# Substitutions in an antibody Fv against an HPt domain-containing protein

Target, an HPt domain-containing protein from Gammaproteobacteria: MLNLNNLKEITDGDPELLDQLIKTFIETTREDMQELKNAVKNRQSSLVAATAHRIKGGAAIVGATQLYSMAGDMERLGINELETNYDSLLLDMQNNFTAIENLYTGFWWCI

Starting Fv, numbered sequentially along each chain: VH: QVQLQQSGADLVRPGASVKLSCTASGFTITGLAMHWVKQRPEQGLEWIGRIFPSDGDTKYAPKFQDKATLTADTSSNTAYLQLSSLTSEDTAVYYCGRDLRASSWGQGTTLTVSS VL: DIVMTQSQKLMSTSVGDRVSITCKASQIVTFIVAWYQQKPGQSPKPLIYLASVRNTGVPDRFTGSGSGTDFTLTINNVQSDDLADYFCLQWLEYPYTFGAGTKLELK

The structures and binding outcomes here all came from a computer model, and none was measured.

## CDR-L2, CDR-H1 and CDR-L3

The VL leucine 50 to asparagine variant was predicted to bind far worse than the starting design, which served as the first reference. VL Leu50, in CDR-L2, had rested against the target's helical residues Gln20, Leu21 and Thr24. With asparagine, the model could not place the antibody reliably. A polar amide was probably a poor replacement for a hydrocarbon side chain covering target Leu21. The substitution was dropped.

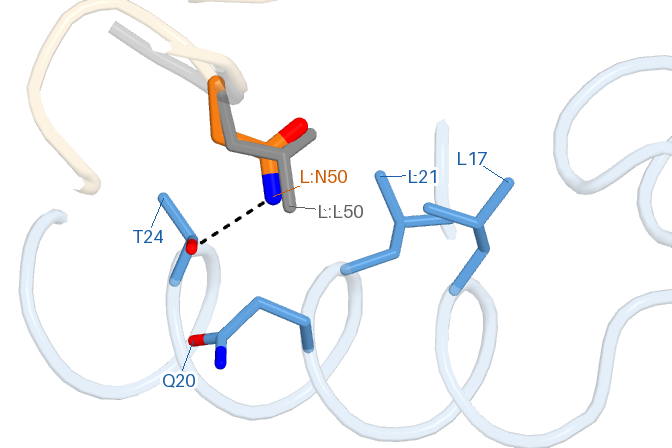
VL leucine 50 to asparagine, with the old side chain in gray, the new one in orange, and target Leu17, Gln20, Leu21 and Thr24 in blue. Here and below, any dashes link polar atoms that lie close in one sampled model; a bond that most other predictions lack is treated as absent in the text.

Next, VL leucine 50 to isoleucine was examined. It sharply diminished predicted binding and was discarded. The contacts with target Gln20, Leu21 and Thr24 again gave way to an uncertain complex. Isoleucine is as hydrophobic as leucine but branches closer to the backbone, so the two variants together suggested that this site needed leucine's shape as well as its nonpolar character.

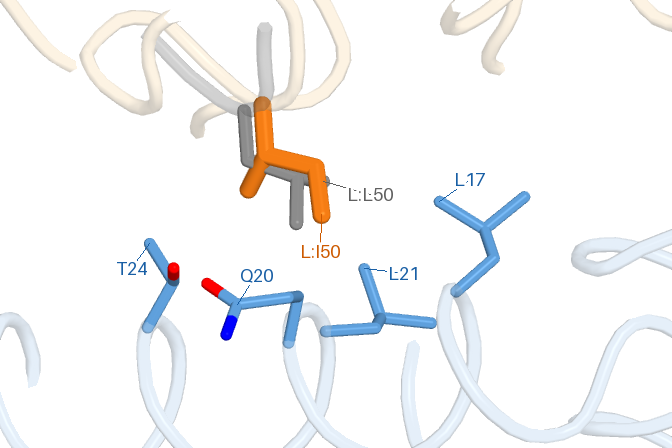
VL leucine 50 to isoleucine, beside target Leu17, Gln20, Leu21 and Thr24.

VH glycine 31 to serine, together with VL tryptophan 91 to asparagine, gave a complex expected to be far looser than the reference. VH Gly31 in CDR-H1 had only grazed target Asp12 and Gly13, while VL Trp91 in CDR-L3 had lain against target Ile10. No dependable binding arrangement emerged. Removing a large ring from a hydrophobic partner was a plausible cause, but the serine could also have contributed. Neither was kept.

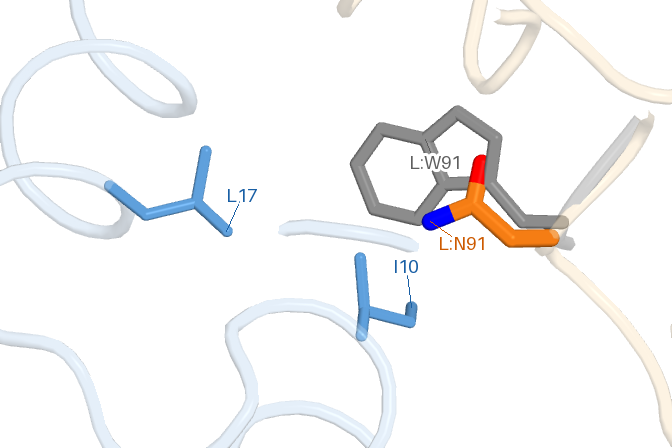
VL tryptophan 91 to asparagine, with target Ile10 and Leu17.

## The VH loops and the VL contacts with Ile10 and Ile61

The VH leucine 32 to threonine variant was predicted to bind better, and it became the reference. VH Leu32 had pressed against Asp14 in the target's acidic loop, whereas threonine only brushed target Asp12. VH His35 also stopped packing against Asp12. No added contact explained the gain, though a smaller, more polar side chain may have been easier to accommodate beside these carboxylates.

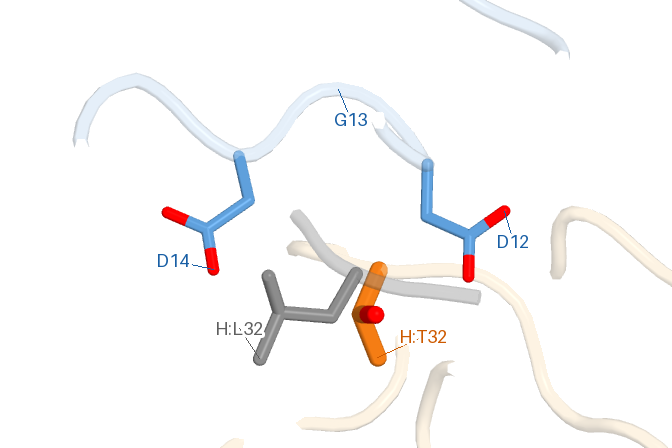
VH leucine 32 to threonine, near target Asp12, Gly13 and Asp14.

VH arginine 101 to serine was then examined. Modelled binding was weakened, and arginine stayed. At this CDR-H3 position, both side chains made only slight contact with target Leu17. The variant even gained a backbone hydrogen bond from VH Ala33 and packing from VH His35, both with target Asp12, so the contacts did not account for the decline. Losing a positive charge near target Asp14 and Glu16 was one possible reason.

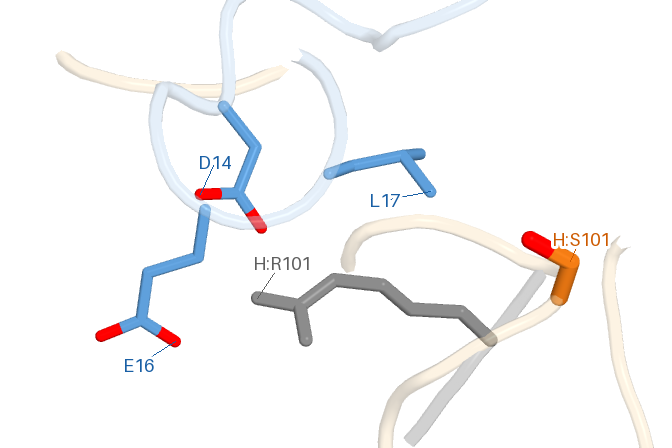
VH arginine 101 to serine, with target Asp14, Glu16 and Leu17.

VL threonine 30 to isoleucine, paired with VL tryptophan 91 to tyrosine, was indistinguishable from the reference in predicted binding. In CDR-L1, isoleucine covered target Gly57 and Ile61 just as threonine had. VL Tyr91 packed against target Ile10, which the tryptophan only skimmed in this reference, and VH Asp99 came to rest on target Leu17. Keeping a branched side chain at one site and an aromatic ring at the other may have preserved the fit, although opposing effects could have cancelled. The pair was not carried forward.

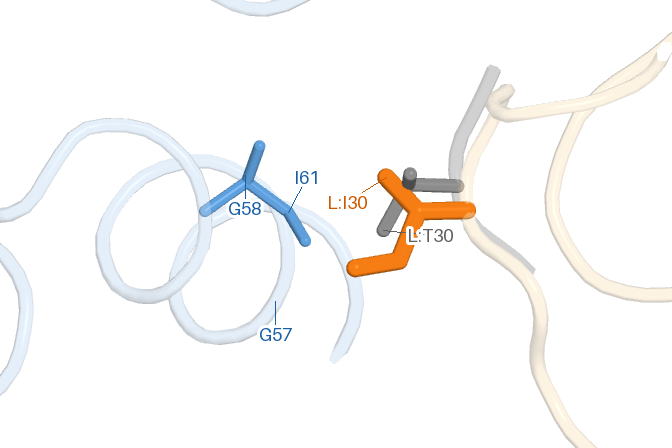
VL threonine 30 to isoleucine, with target Gly57, Gly58 and Ile61.

## VH around Lys8 and the Asp12 loop

The VH phenylalanine 52 to histidine variant was predicted to bind worse and was set aside. VH Phe52, in CDR-H2, had lain across target Lys8 and Asp12. Histidine made only glancing contact with target Glu9 and Asp12. Its smaller, more polar ring was probably less suited to covering the hydrocarbon stretch of the lysine side chain.

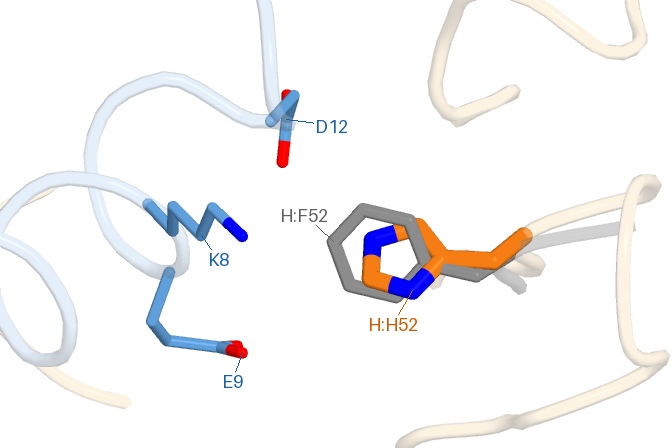
VH phenylalanine 52 to histidine, facing target Lys8, Glu9 and Asp12.

VH phenylalanine 52 to tyrosine was also examined. Predicted binding fell steeply, and phenylalanine was retained. Tyrosine still packed against target Asp12 but no longer against Lys8, and across the interface VL Phe31 lost its contact with target Leu21. The added hydroxyl may have shifted how the Fv sat. Both replacements brought polar atoms to the ring and gave up the Lys8 packing, which suggested a preference for a plain phenyl group.

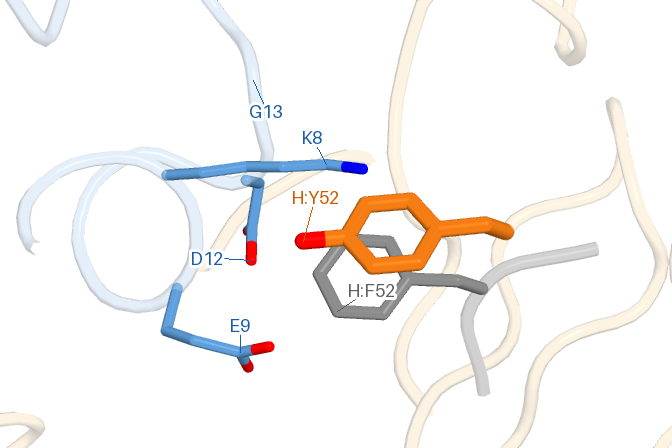
VH phenylalanine 52 to tyrosine, with target Lys8, Glu9, Asp12 and Gly13.

VH glycine 31 to histidine, combined with VH threonine 32 to isoleucine, was expected to bind more loosely than the reference. The old residues had each grazed target Asp12, and the new ones grazed both Asp12 and Gly13. The VH Ala33 backbone hydrogen bond and VH His35 packing with Asp12 appeared as well, leaving the decline unexplained by contacts. Extra bulk beside the target loop may have been unfavorable, but neither substitution could be singled out. Both were dropped.

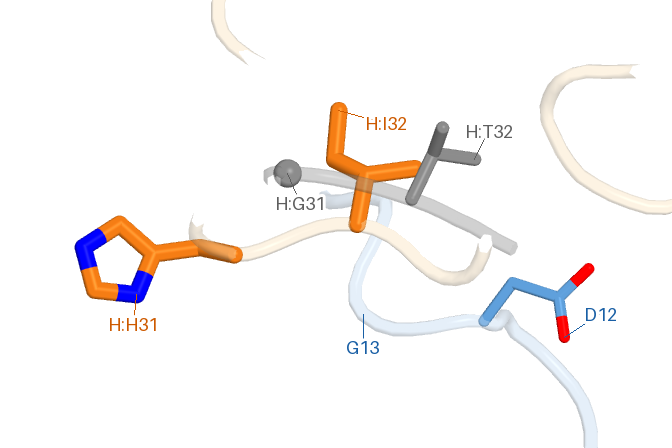
VH glycine 31 to histidine and VH threonine 32 to isoleucine, beside target Asp12 and Gly13.

The VH aspartate 99 to leucine variant was predicted to bind better and became the new reference. VH Asp99 in CDR-H3 had held a negative charge close to target Asp14. Leucine made only faint contact with target Asp12, so relief of repulsion was the likeliest benefit. VH Leu100 also settled against target Leu17, while VL Phe31 left target Thr28. The VH Ala33 and His35 contacts with Asp12 were gained too, but these had also appeared in variants predicted to be weaker.

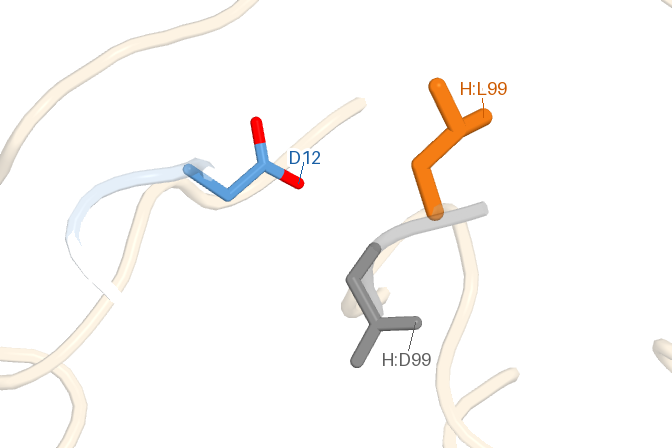
VH aspartate 99 to leucine, near target Asp12.

## Both chains, from Glu9 to Ile61

VH arginine 50 to lysine and VL phenylalanine 31 to tyrosine were examined together. They enhanced predicted binding, and both entered the reference. In CDR-H2, VH Arg50 had formed a salt bridge with target Glu9. Lysine instead hydrogen-bonded to the Glu9 backbone and paired its charge with target Asp12, against which VH His35 stopped packing. In CDR-L1, VL Phe31 had covered target Leu21, Thr24 and Phe25, while tyrosine lay on Thr24 and Thr28. Lysine's compact charged tip may have suited the loop, and tyrosine's more polar ring the threonines, but their contributions could not be separated.

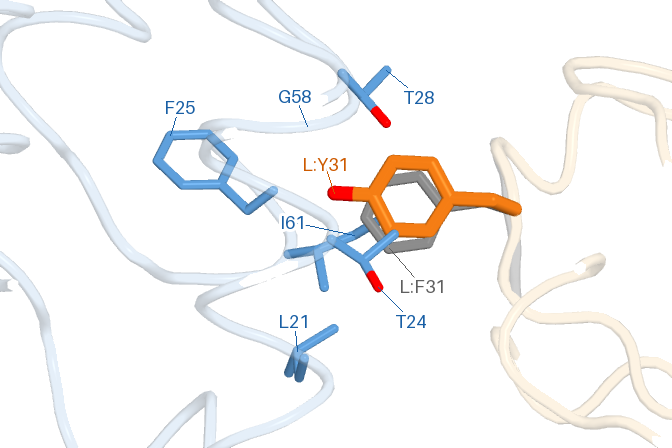
VL phenylalanine 31 to tyrosine, with target Leu21, Thr24, Phe25, Thr28, Gly58 and Ile61.

VH alanine 33 to lysine, together with VH lysine 50 to tyrosine, gave a complex predicted to be far looser than the reference. VH Ala33 had nestled against target Asp12 with a backbone-to-backbone hydrogen bond, and VH Lys50 had engaged both Glu9 and Asp12. The model found no convincing placement for the variant. Moving the positive charge and enlarging both side chains may have crowded the space around Asp12. The pair was discarded.

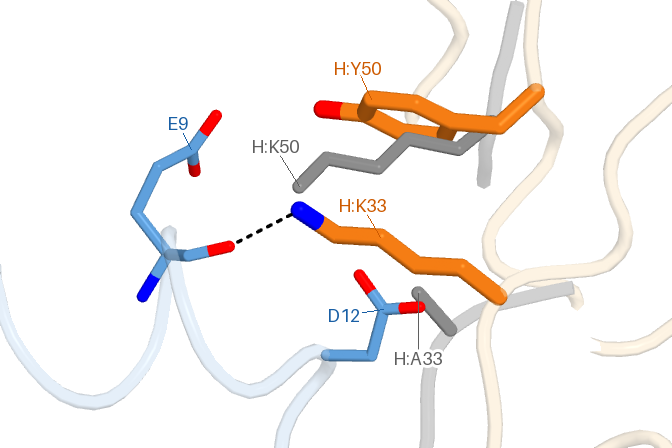
VH alanine 33 to lysine and VH lysine 50 to tyrosine, with target Glu9 and Asp12.

The VL leucine 92 to isoleucine variant was predicted to bind about as well as the reference, which stayed unchanged. Both side chains packed against target Ile61 from CDR-L3. Unlike VL position 50, this hydrophobic contact seemed to tolerate either branching pattern.

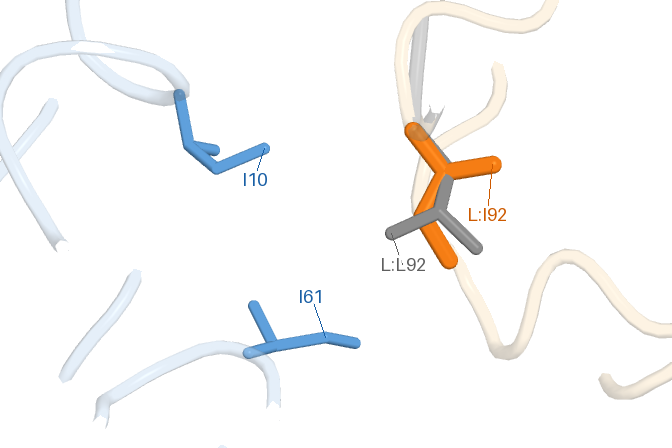
VL leucine 92 to isoleucine, beside target Ile10 and Ile61.

VH threonine 32 to arginine was examined with VL tyrosine 94 to leucine. Modelled binding was essentially unaffected, and neither was adopted. Where threonine had brushed target Asp12, arginine packed against Asp14 and formed a salt bridge with it. In CDR-L3, leucine lost the tyrosine's hydrogen bond to target Glu9 and found no lasting contact.

Elsewhere, VH Lys59 formed a salt bridge with Glu9, and VH His35 packed against Asp12. VH Arg101 gained packing on Asp14 but lost its salt bridge with target Glu16, and VL Leu50 left target Thr24. The gains and losses may simply have balanced.

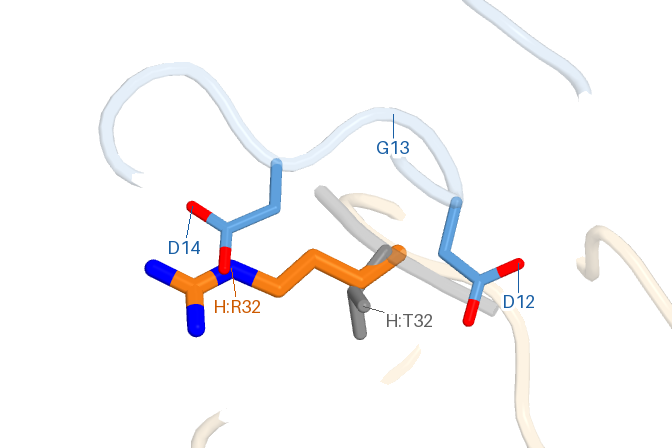
VH threonine 32 to arginine, with target Asp12, Gly13 and Asp14.

VH alanine 33 to tyrosine was expected to bind more loosely than the reference and was not kept. Tyrosine preserved the backbone hydrogen bond and packing with target Asp12 and also reached Lys8 and Glu9. VH Thr32 gained a hydrogen bond to the Asp12 backbone, and VH His35 and Arg101 gained packing on Asp12 and Asp14, respectively. However, VH Lys50 lost both its bond to the Glu9 backbone and its salt bridge with Asp12, and VH Phe52 lost its packing on Asp12. The large ring apparently displaced interactions worth more than those it added.

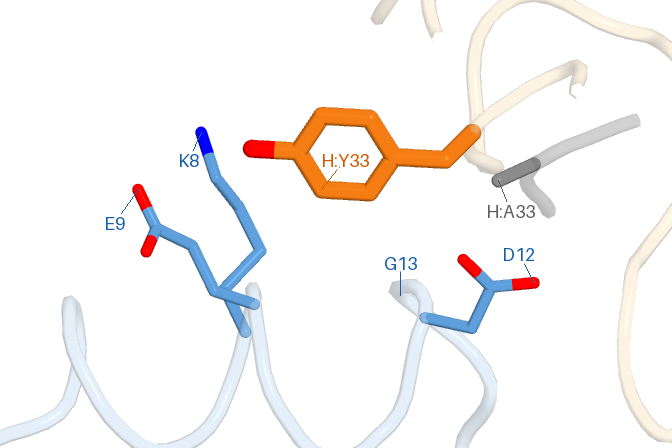
VH alanine 33 to tyrosine, with target Lys8, Glu9, Asp12 and Gly13.

## The assembled interface

The best design carried VH leucine 32 to threonine, VH arginine 50 to lysine, VH aspartate 99 to leucine and VL phenylalanine 31 to tyrosine. It was predicted to bind far better than the starting Fv, with a confidently modelled interface.

Its sequence: VH: QVQLQQSGADLVRPGASVKLSCTASGFTITGTAMHWVKQRPEQGLEWIGKIFPSDGDTKYAPKFQDKATLTADTSSNTAYLQLSSLTSEDTAVYYCGRLLRASSWGQGTTLTVSS VL: DIVMTQSQKLMSTSVGDRVSITCKASQIVTYIVAWYQQKPGQSPKPLIYLASVRNTGVPDRFTGSGSGTDFTLTINNVQSDDLADYFCLQWLEYPYTFGAGTKLELK

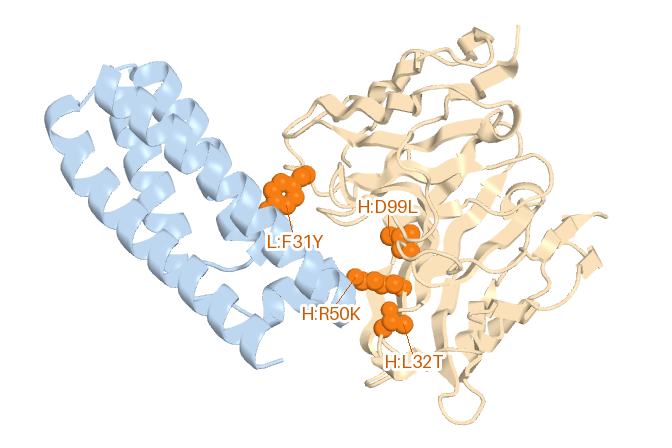
The whole final complex, with the target in pale blue, the Fv in pale orange and the side chains that differ from the start as orange spheres.

Around the target's acidic loop, the predictions favored a close fit and complementary charge. Target Asp12 was held by the backbone of a small VH Ala33, a hydrogen bond from VH His35 and a salt bridge from VH Lys50. VH Phe52 covered target Lys8 and Asp12, and VH Arg101 paired with target Asp14 and Glu16. Threonine was preferred to leucine at VH 32, and leucine to aspartate at VH 99.

On the target's helices, the predictions favored nonpolar and aromatic packing. VL Leu50 lay on Gln20, Leu21 and Thr24, VL Tyr31 on Thr24 and Thr28, and VL Trp91 on Ile10. Target Ile61 was met by branched side chains at VL 30, 32 and 92, with leucine and isoleucine about equal at 92.

The predictions argued against a negative charge at VH 99, bulk at VH 33, polar rings at VH 52 and loss of the arginine at VH 101. At VL 50, they argued against even the small change from leucine to isoleucine.